Target, the catalytic subunit of a bacterial molybdopterin synthase: MIELTEKPIEVEKVLQSVFTKKAGGVVHFVGTVREEDGIEGLDYECHTPMAEKVIRNIIQLASKKWPLQKVSVAHRYGWIPLGEAAVIVAVSSAHRKEAFEACSYLIDRIKEEVPIWKSNRERVSAKSDLFRLAGRSER

Starting binder, a nanobody (VHH): EVKLVESGGGLVQPGGSLRLSCAASGSISSLNYIGWYRQTPGKQRDLVADITKGGIEGYGDSVKGRFTISRDNTKNTVYLQMNSLKPEDTAVYYCYGSRYMEVPYWGQGTQVTVSS

Predicted starting complex, target first:
């Protein structure tokens, strides 16, 4: 239902977690890291207790606004390579309209309140980007 | 661009109270998340309290029940009311704020000293 992790998000597992026999609409959103600087990824810190509390509250508010079946949120922190998923929101409801509306609400509220931020250790790479990080840091 | 400036630190006896202020020179409403960290020399910064744009509050275990965070968007200020202060609360207190998955803004810090 709610997962905060430094590991790669298992996207298929999150999607399967919201399937029910009563749900005819399933919607998901996947947010990926897409920074364009020739770096291989970005490092993020998370205040995990507050992040879980915020996400739980947002899910509760969405469930009061729409007749939802299941909601799952997974958010990654730590090192996230470019192109990998940082967040997934999955929602199921009887019909597609409610699932679309709730999914949009959930990601908008996550962006407004979830305490995840870039660490001071930007542009870290295991190999080639040690030179690139040094070049950027020389500024 | 937001600048955060702390004030209200000082010397206080055990059991006393202080109110810290964090004033923002930009729009505080652009930050989804604001809080207080504290640090003693040679140690990591510890979370003290934080508050979301939506008003959800959080507290570190060592300060629950003694500290209260609040937000006044009209004054572009976040407050930390510190009651029942203990010597262990002695630290530099930093205000911080962030937008979702961006580099945070940090204040310069204000010293709080709890000593008889």
């Amino acid at each position: 239902m709610i997962e905060l992790t430094e590991k790669p998000i298992e996207v298929e597992k999150v999607l399967q977690s919201v399937f029910t026999k009563k749900a005819g609409g399933v919607v998901h959103f996947v947010g990926t890291v897409r920074e364009e600087d020739g770096i291989e990824g970005l490092d993020y810190e998370c205040h995990t207790p507050m992040a879980e509390k915020v996400i739980r509250n947002i899910i509760q508010l969405a469930s009061k606004k729409w007749p939802l079946q299941k909601v799952s949120v997974a958010h990654r922190y730590g090192w996230i390579p470019l192109g990998e998923a940082a967040v997934i929101v999955a929602v199921s409801s009887a019909h597609r309209k409610e699932a679309f509306e709730a999914c949009s609400y959930l990601i908008d509220r996550i962006k407004e309140e979830v305490p995840i931020w870039k660490s001071n250790r930007e542009r870290v790479s295991a190999k080639s980007d040690l030179f690139r990080l040094a070049g950027r840091s020389e500024r | 661009e937001v600048k955060l400036v702390e004030s209200g630190g000082g010397l206080v006896q055990p059991g006393g109270s202080l109110r810290l202020s964090c004033a923002a020179s930009g729009s505080i409403s652009s930050l989804n998340y604001i809080g207080w960290y504290r640090q003693t020399p040679g140690k990591q910064r510890d979370l003290v309290a934080d508050i979301t744009k939506g008003g959800i509050e959080g507290y570190g275990d060592s300060v629950k029940g003694r500290f209260t965070i609040s937000r006044d968007n009209t004054k572009n200020t976040v407050y930390l009311q510190m009651n029942s202060l203990k010597p262990e609360d002695t630290a530099v207190y930093y205000c911080y704020g962030s937008r979702y998955m961006e580099v945070p803004y940090w204040g310069q810090g204000t010293q709080v000293t709890v000593s008889s």

The site combined helical residues of the target (M50, K53, V54, N57 and I110 to E113), strand residues (Y44, H75 and I116 to K118) and loop residues (H47, V114 and P115). The nanobody met it with all three CDRs and framework residue L47. Numbering is sequential along each chain and follows no antibody scheme. All structures were computed, and every effect on binding described here came from a calculation on the interface, not from an experiment. Each design was built on and compared with the reference, meaning the best design up to that point.

Y100F changed a CDR3 tyrosine that hydrogen-bonded to target H75 and packed against H75, I110, K111 and V114. The modelled interaction got weaker, and the starting nanobody remained the reference. Phenylalanine kept most of the packing but lost the V114 contact and, having no hydroxyl, the hydrogen bond. That bond probably helped to anchor the ring.

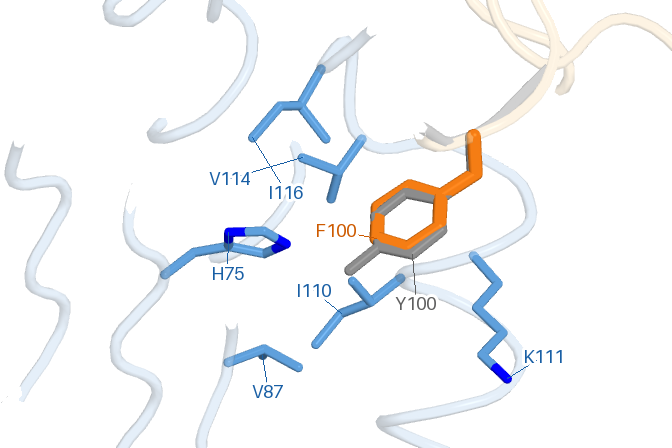
Y100F near target H75, I110, K111 and V114, with the old side chain gray, the new one orange and target residues blue. Here and below, any dashes link polar atoms that lie close in one sampled model; a bond that most other predictions lack is treated as absent in the text.

S98P replaced a CDR3 serine that only grazed target W117. The modelled interface deteriorated. Proline did pack against W117, and binder I56 reached target M50, but I56 left target V54 and binder T52 lost its hydrogen bond to target E113. The rigid proline may have altered how the nanobody sat on the site.

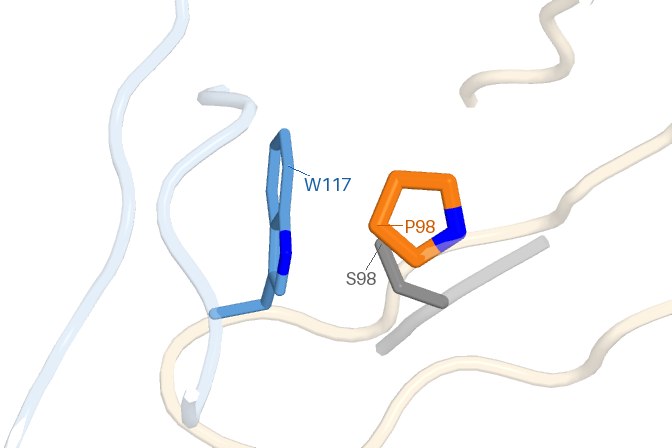
S98P beside target W117.

V103P altered a CDR3 valine that rested against target K118. Predicted binding was about the same. Proline kept that contact, suggesting that either small nonpolar side chain could serve. Elsewhere, binder I56 gained target M50, and the bond from binder T52 to target E113 disappeared.

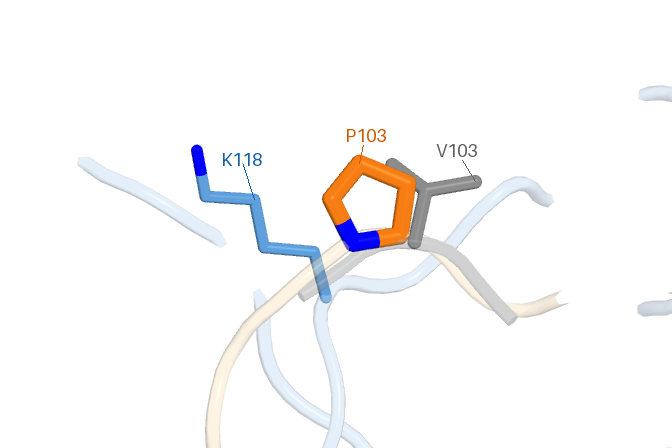
V103P beside target K118.

G54T added a side chain in CDR2, where glycine had hardly any contact with target E113. The modelled interaction held steady. Threonine packed against E113 and hydrogen-bonded to it, perhaps gaining no more than it cost to displace water from the glutamate.

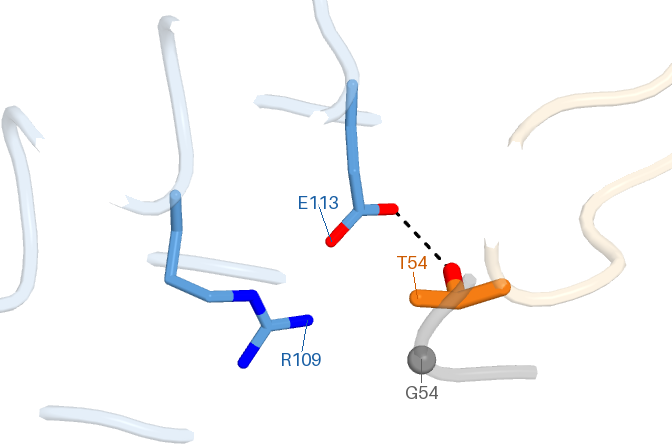
G54T with target R109 and E113.

E102S shortened a CDR3 residue whose backbone hydrogen-bonded to that of target K118. There was little change in the modelled interface. Serine kept the bond, as expected for a main-chain interaction. Binder I56, S98 and M101 picked up target M50, W117 and A86 respectively, while M101 lost its packing on target I116.

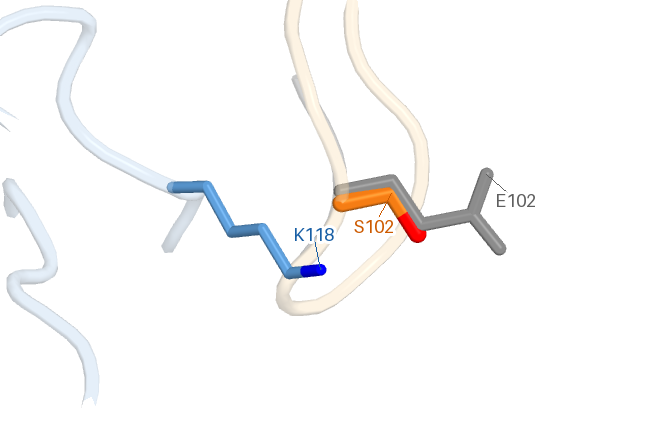
E102S beside target K118.

T52V and Y100F were combined in one design. In CDR2, T52 had packed on target M50 and E113 and hydrogen-bonded to E113, while Y100 had bonded to target H75 and lain against I110, K111 and V114. Together they weakened the modelled interaction. Valine touched target M50 and V54, binder I56 also reached M50, and phenylalanine retained the tyrosine's packing, but both hydrogen bonds were gone. Since Y100F had been unfavorable alone, it could have accounted for the decline.

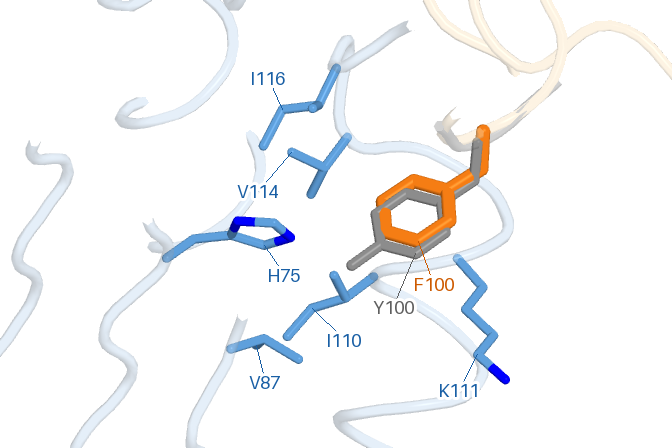
Y100F from the double mutant, with target H75, I110, K111 and V114.

D50E lengthened a CDR2 aspartate that hydrogen-bonded to target H47. The modelled interaction was neither stronger nor weaker. Glutamate preserved the bond and, along with binder I56, reached target M50, while binder M101 stopped packing on target I116. There appeared to be room for the extra methylene but little to gain from it.

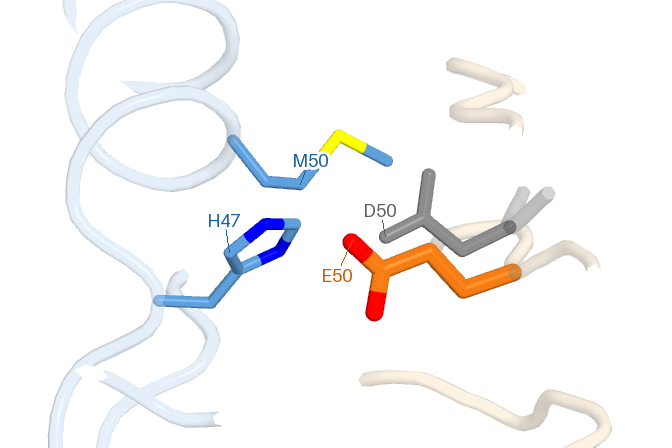
D50E with target H47 and M50.

N32K and Y100S changed the CDR1 asparagine lying against target E112 and E113 and the tyrosine bonded to target H75. The modelled interface deteriorated sharply. The complex could not be placed with confidence, so no new contacts could be assigned. Losing the large ring was a plausible cause, but the lysine's share could not be separated.

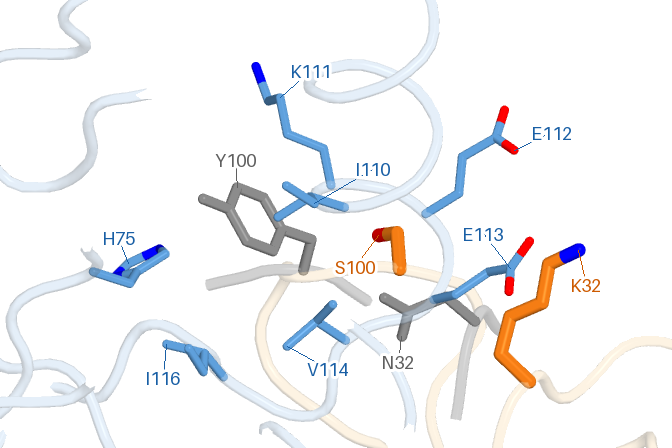
Y100S and N32K with target H75 and I110 to V114, in an uncertain pose.

Y33V and T52I replaced the CDR1 tyrosine packed on target P115 and W117 and the threonine contacting target M50 and E113. The modelled interaction became weaker. The nanobody shifted, with V33 still on P115 and W117 and I52 against target M50, V54 and P115. Binder K53 and S98 gained target E112 and W117 respectively, but the E113 hydrogen bond was lost, as was one from the backbone of binder E57 to target K53. Shrinking one side chain while enlarging the other may have unsettled the fit, though neither mutation was tested alone.

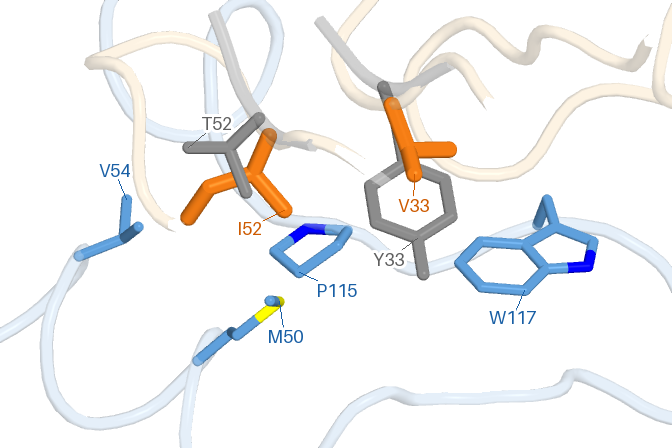
T52I and Y33V with target M50, V54, P115 and W117, the old binder superposed on the new pose.

D50N removed the charge from the aspartate bonded to target H47. This left the modelled interface about level with the reference, still the starting nanobody. Asparagine touched target M50 and made no bond to H47. Taken with D50E, this suggested that neither the charge nor the bond was essential.

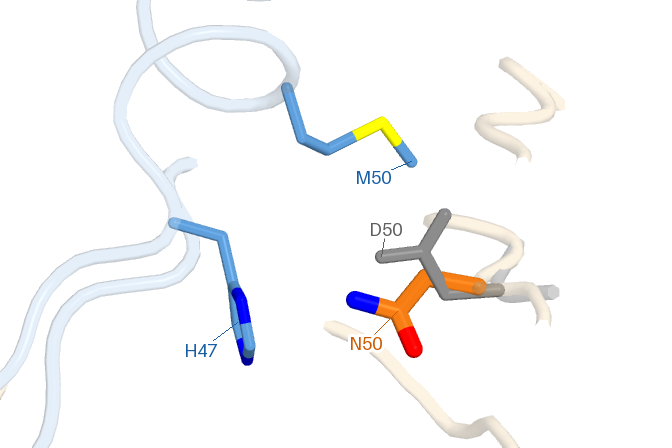
D50N with target H47 and M50.

T52V, on its own, exchanged the threonine that packed on target M50 and hydrogen-bonded to E113. The modelled interaction got stronger, and this design became the reference. Valine gave up the bond but packed against target M50, V54 and E113. Binder K53, I56 and S98 also gained contacts with target E112, M50 and W117 respectively. A methyl in place of the hydroxyl probably suited the nonpolar M50 and V54 surface, and the result pointed to Y100F as the liability in their earlier pairing.

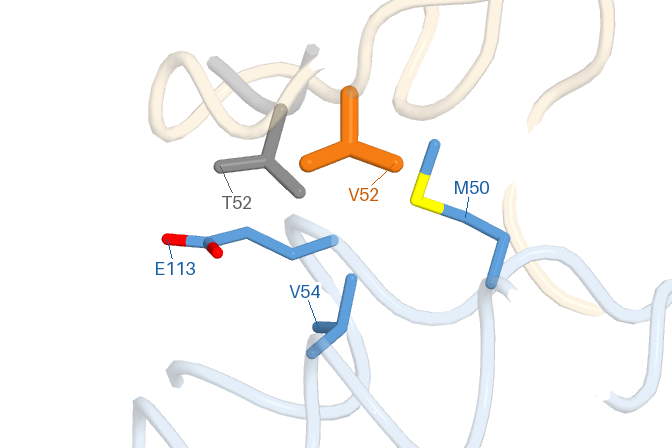
T52V with target M50, V54 and E113.

Y33F took the hydroxyl off a tyrosine that, in the new reference, touched target H47, P115 and W117. The modelled interface improved, so Y33F was carried forward with T52V. The ring stayed on P115 and W117 but left H47. Binder N32 gained a hydrogen bond to the backbone of target K111, and binder S98 lost its packing on W117. A purely nonpolar ring may have matched the proline and tryptophan better.

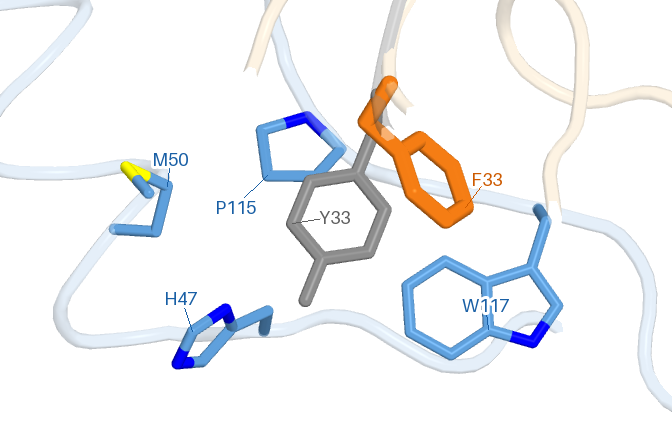
Y33F with target H47, M50, P115 and W117.

M101Y replaced a CDR3 methionine that packed among target Y44, H75, A86 and I116 and made a backbone-to-backbone hydrogen bond with I116. The modelled interaction became much weaker, and the reference stood. Tyrosine kept all those contacts and added hydrogen bonds to target H75 and the backbones of R76 and A86, so the contacts did not explain the loss. Possibly the rigid ring was strained in a space that suited flexible methionine.

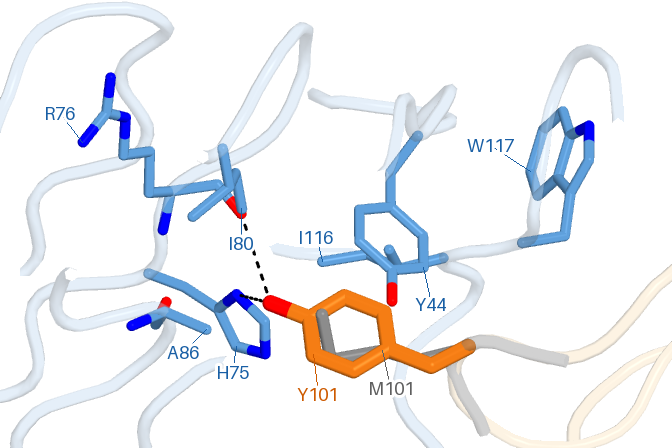
M101Y with target Y44, H75, R76, A86 and I116.

N32A and G58Y came together. N32 had packed on target E112 and E113 and bonded to the backbones of K111 and V114, whereas G58 in CDR2 had only brushed target M50. The pair strengthened the modelled interaction and joined the reference. Alanine kept just the E113 contact, Y58 spread across target H47, P49 and M50, and binder Y100 regained its packing on target V114. The added aromatic surface may have outweighed the lost bonds, but neither mutation was isolated.

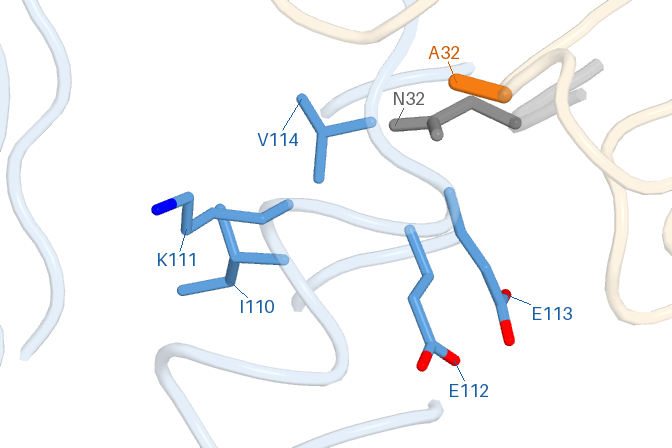
N32A with target I110, K111, E112, E113 and V114.

Y100T put a small polar residue in place of the tyrosine that bonded to target H75 and packed on H75, I110, K111 and V114. A large deterioration of the modelled interface followed, and the mutation was dropped. Threonine packed on K111 and V114 and bonded to their backbones but reached neither H75 nor I110. Binder E57 also lost its backbone bond to target K53. As with the other replacements here, the likely lesson was that the position needed both the ring and a hydroxyl at its tip.

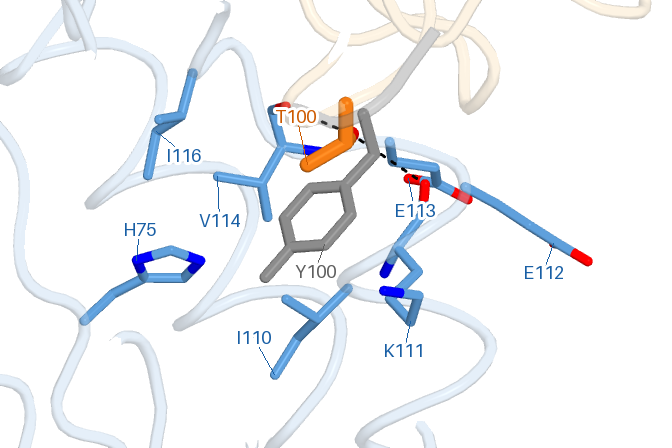
Y100T with target H75, I110, K111 and V114.

The best design carried N32A, Y33F, T52V and G58Y. Its complex was confidently modelled, and its predicted interaction was far stronger than that of the starting nanobody.

Final sequence: EVKLVESGGGLVQPGGSLRLSCAASGSISSLAFIGWYRQTPGKQRDLVADIVKGGIEYYGDSVKGRFTISRDNTKNTVYLQMNSLKPEDTAVYYCYGSRYMEVPYWGQGTQVTVSS

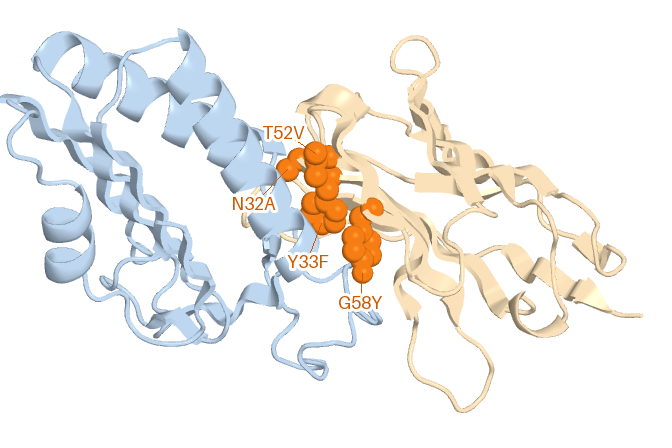
The final complex, with the target pale blue, the binder pale orange and the side chains that differ from the start as orange spheres.

For this target, the predictions favored a CDR3 with tyrosine at 100, bonded to target H75, and methionine at 101, packed among target Y44, H75 and I116. The main chain at 101 and 102 paired with target I116 and K118. Around this core they favored nonpolar packing: phenylalanine at 33 on target P115 and W117, and valine at 52 on target M50 and V54, where binder I56 also lay. Tyrosine at 58, covering target H47, P49 and M50, was favored together with alanine at 32. Binder positions 50, 54, 102 and 103 tolerated the substitutions tried, without predicted gain. The changes to avoid were removal of the hydroxyl or ring at 100, tyrosine at 101, proline at 98, and valine at 33 paired with isoleucine at 52. Extra hydrogen bonds alone were a poor guide to a stronger modelled interaction.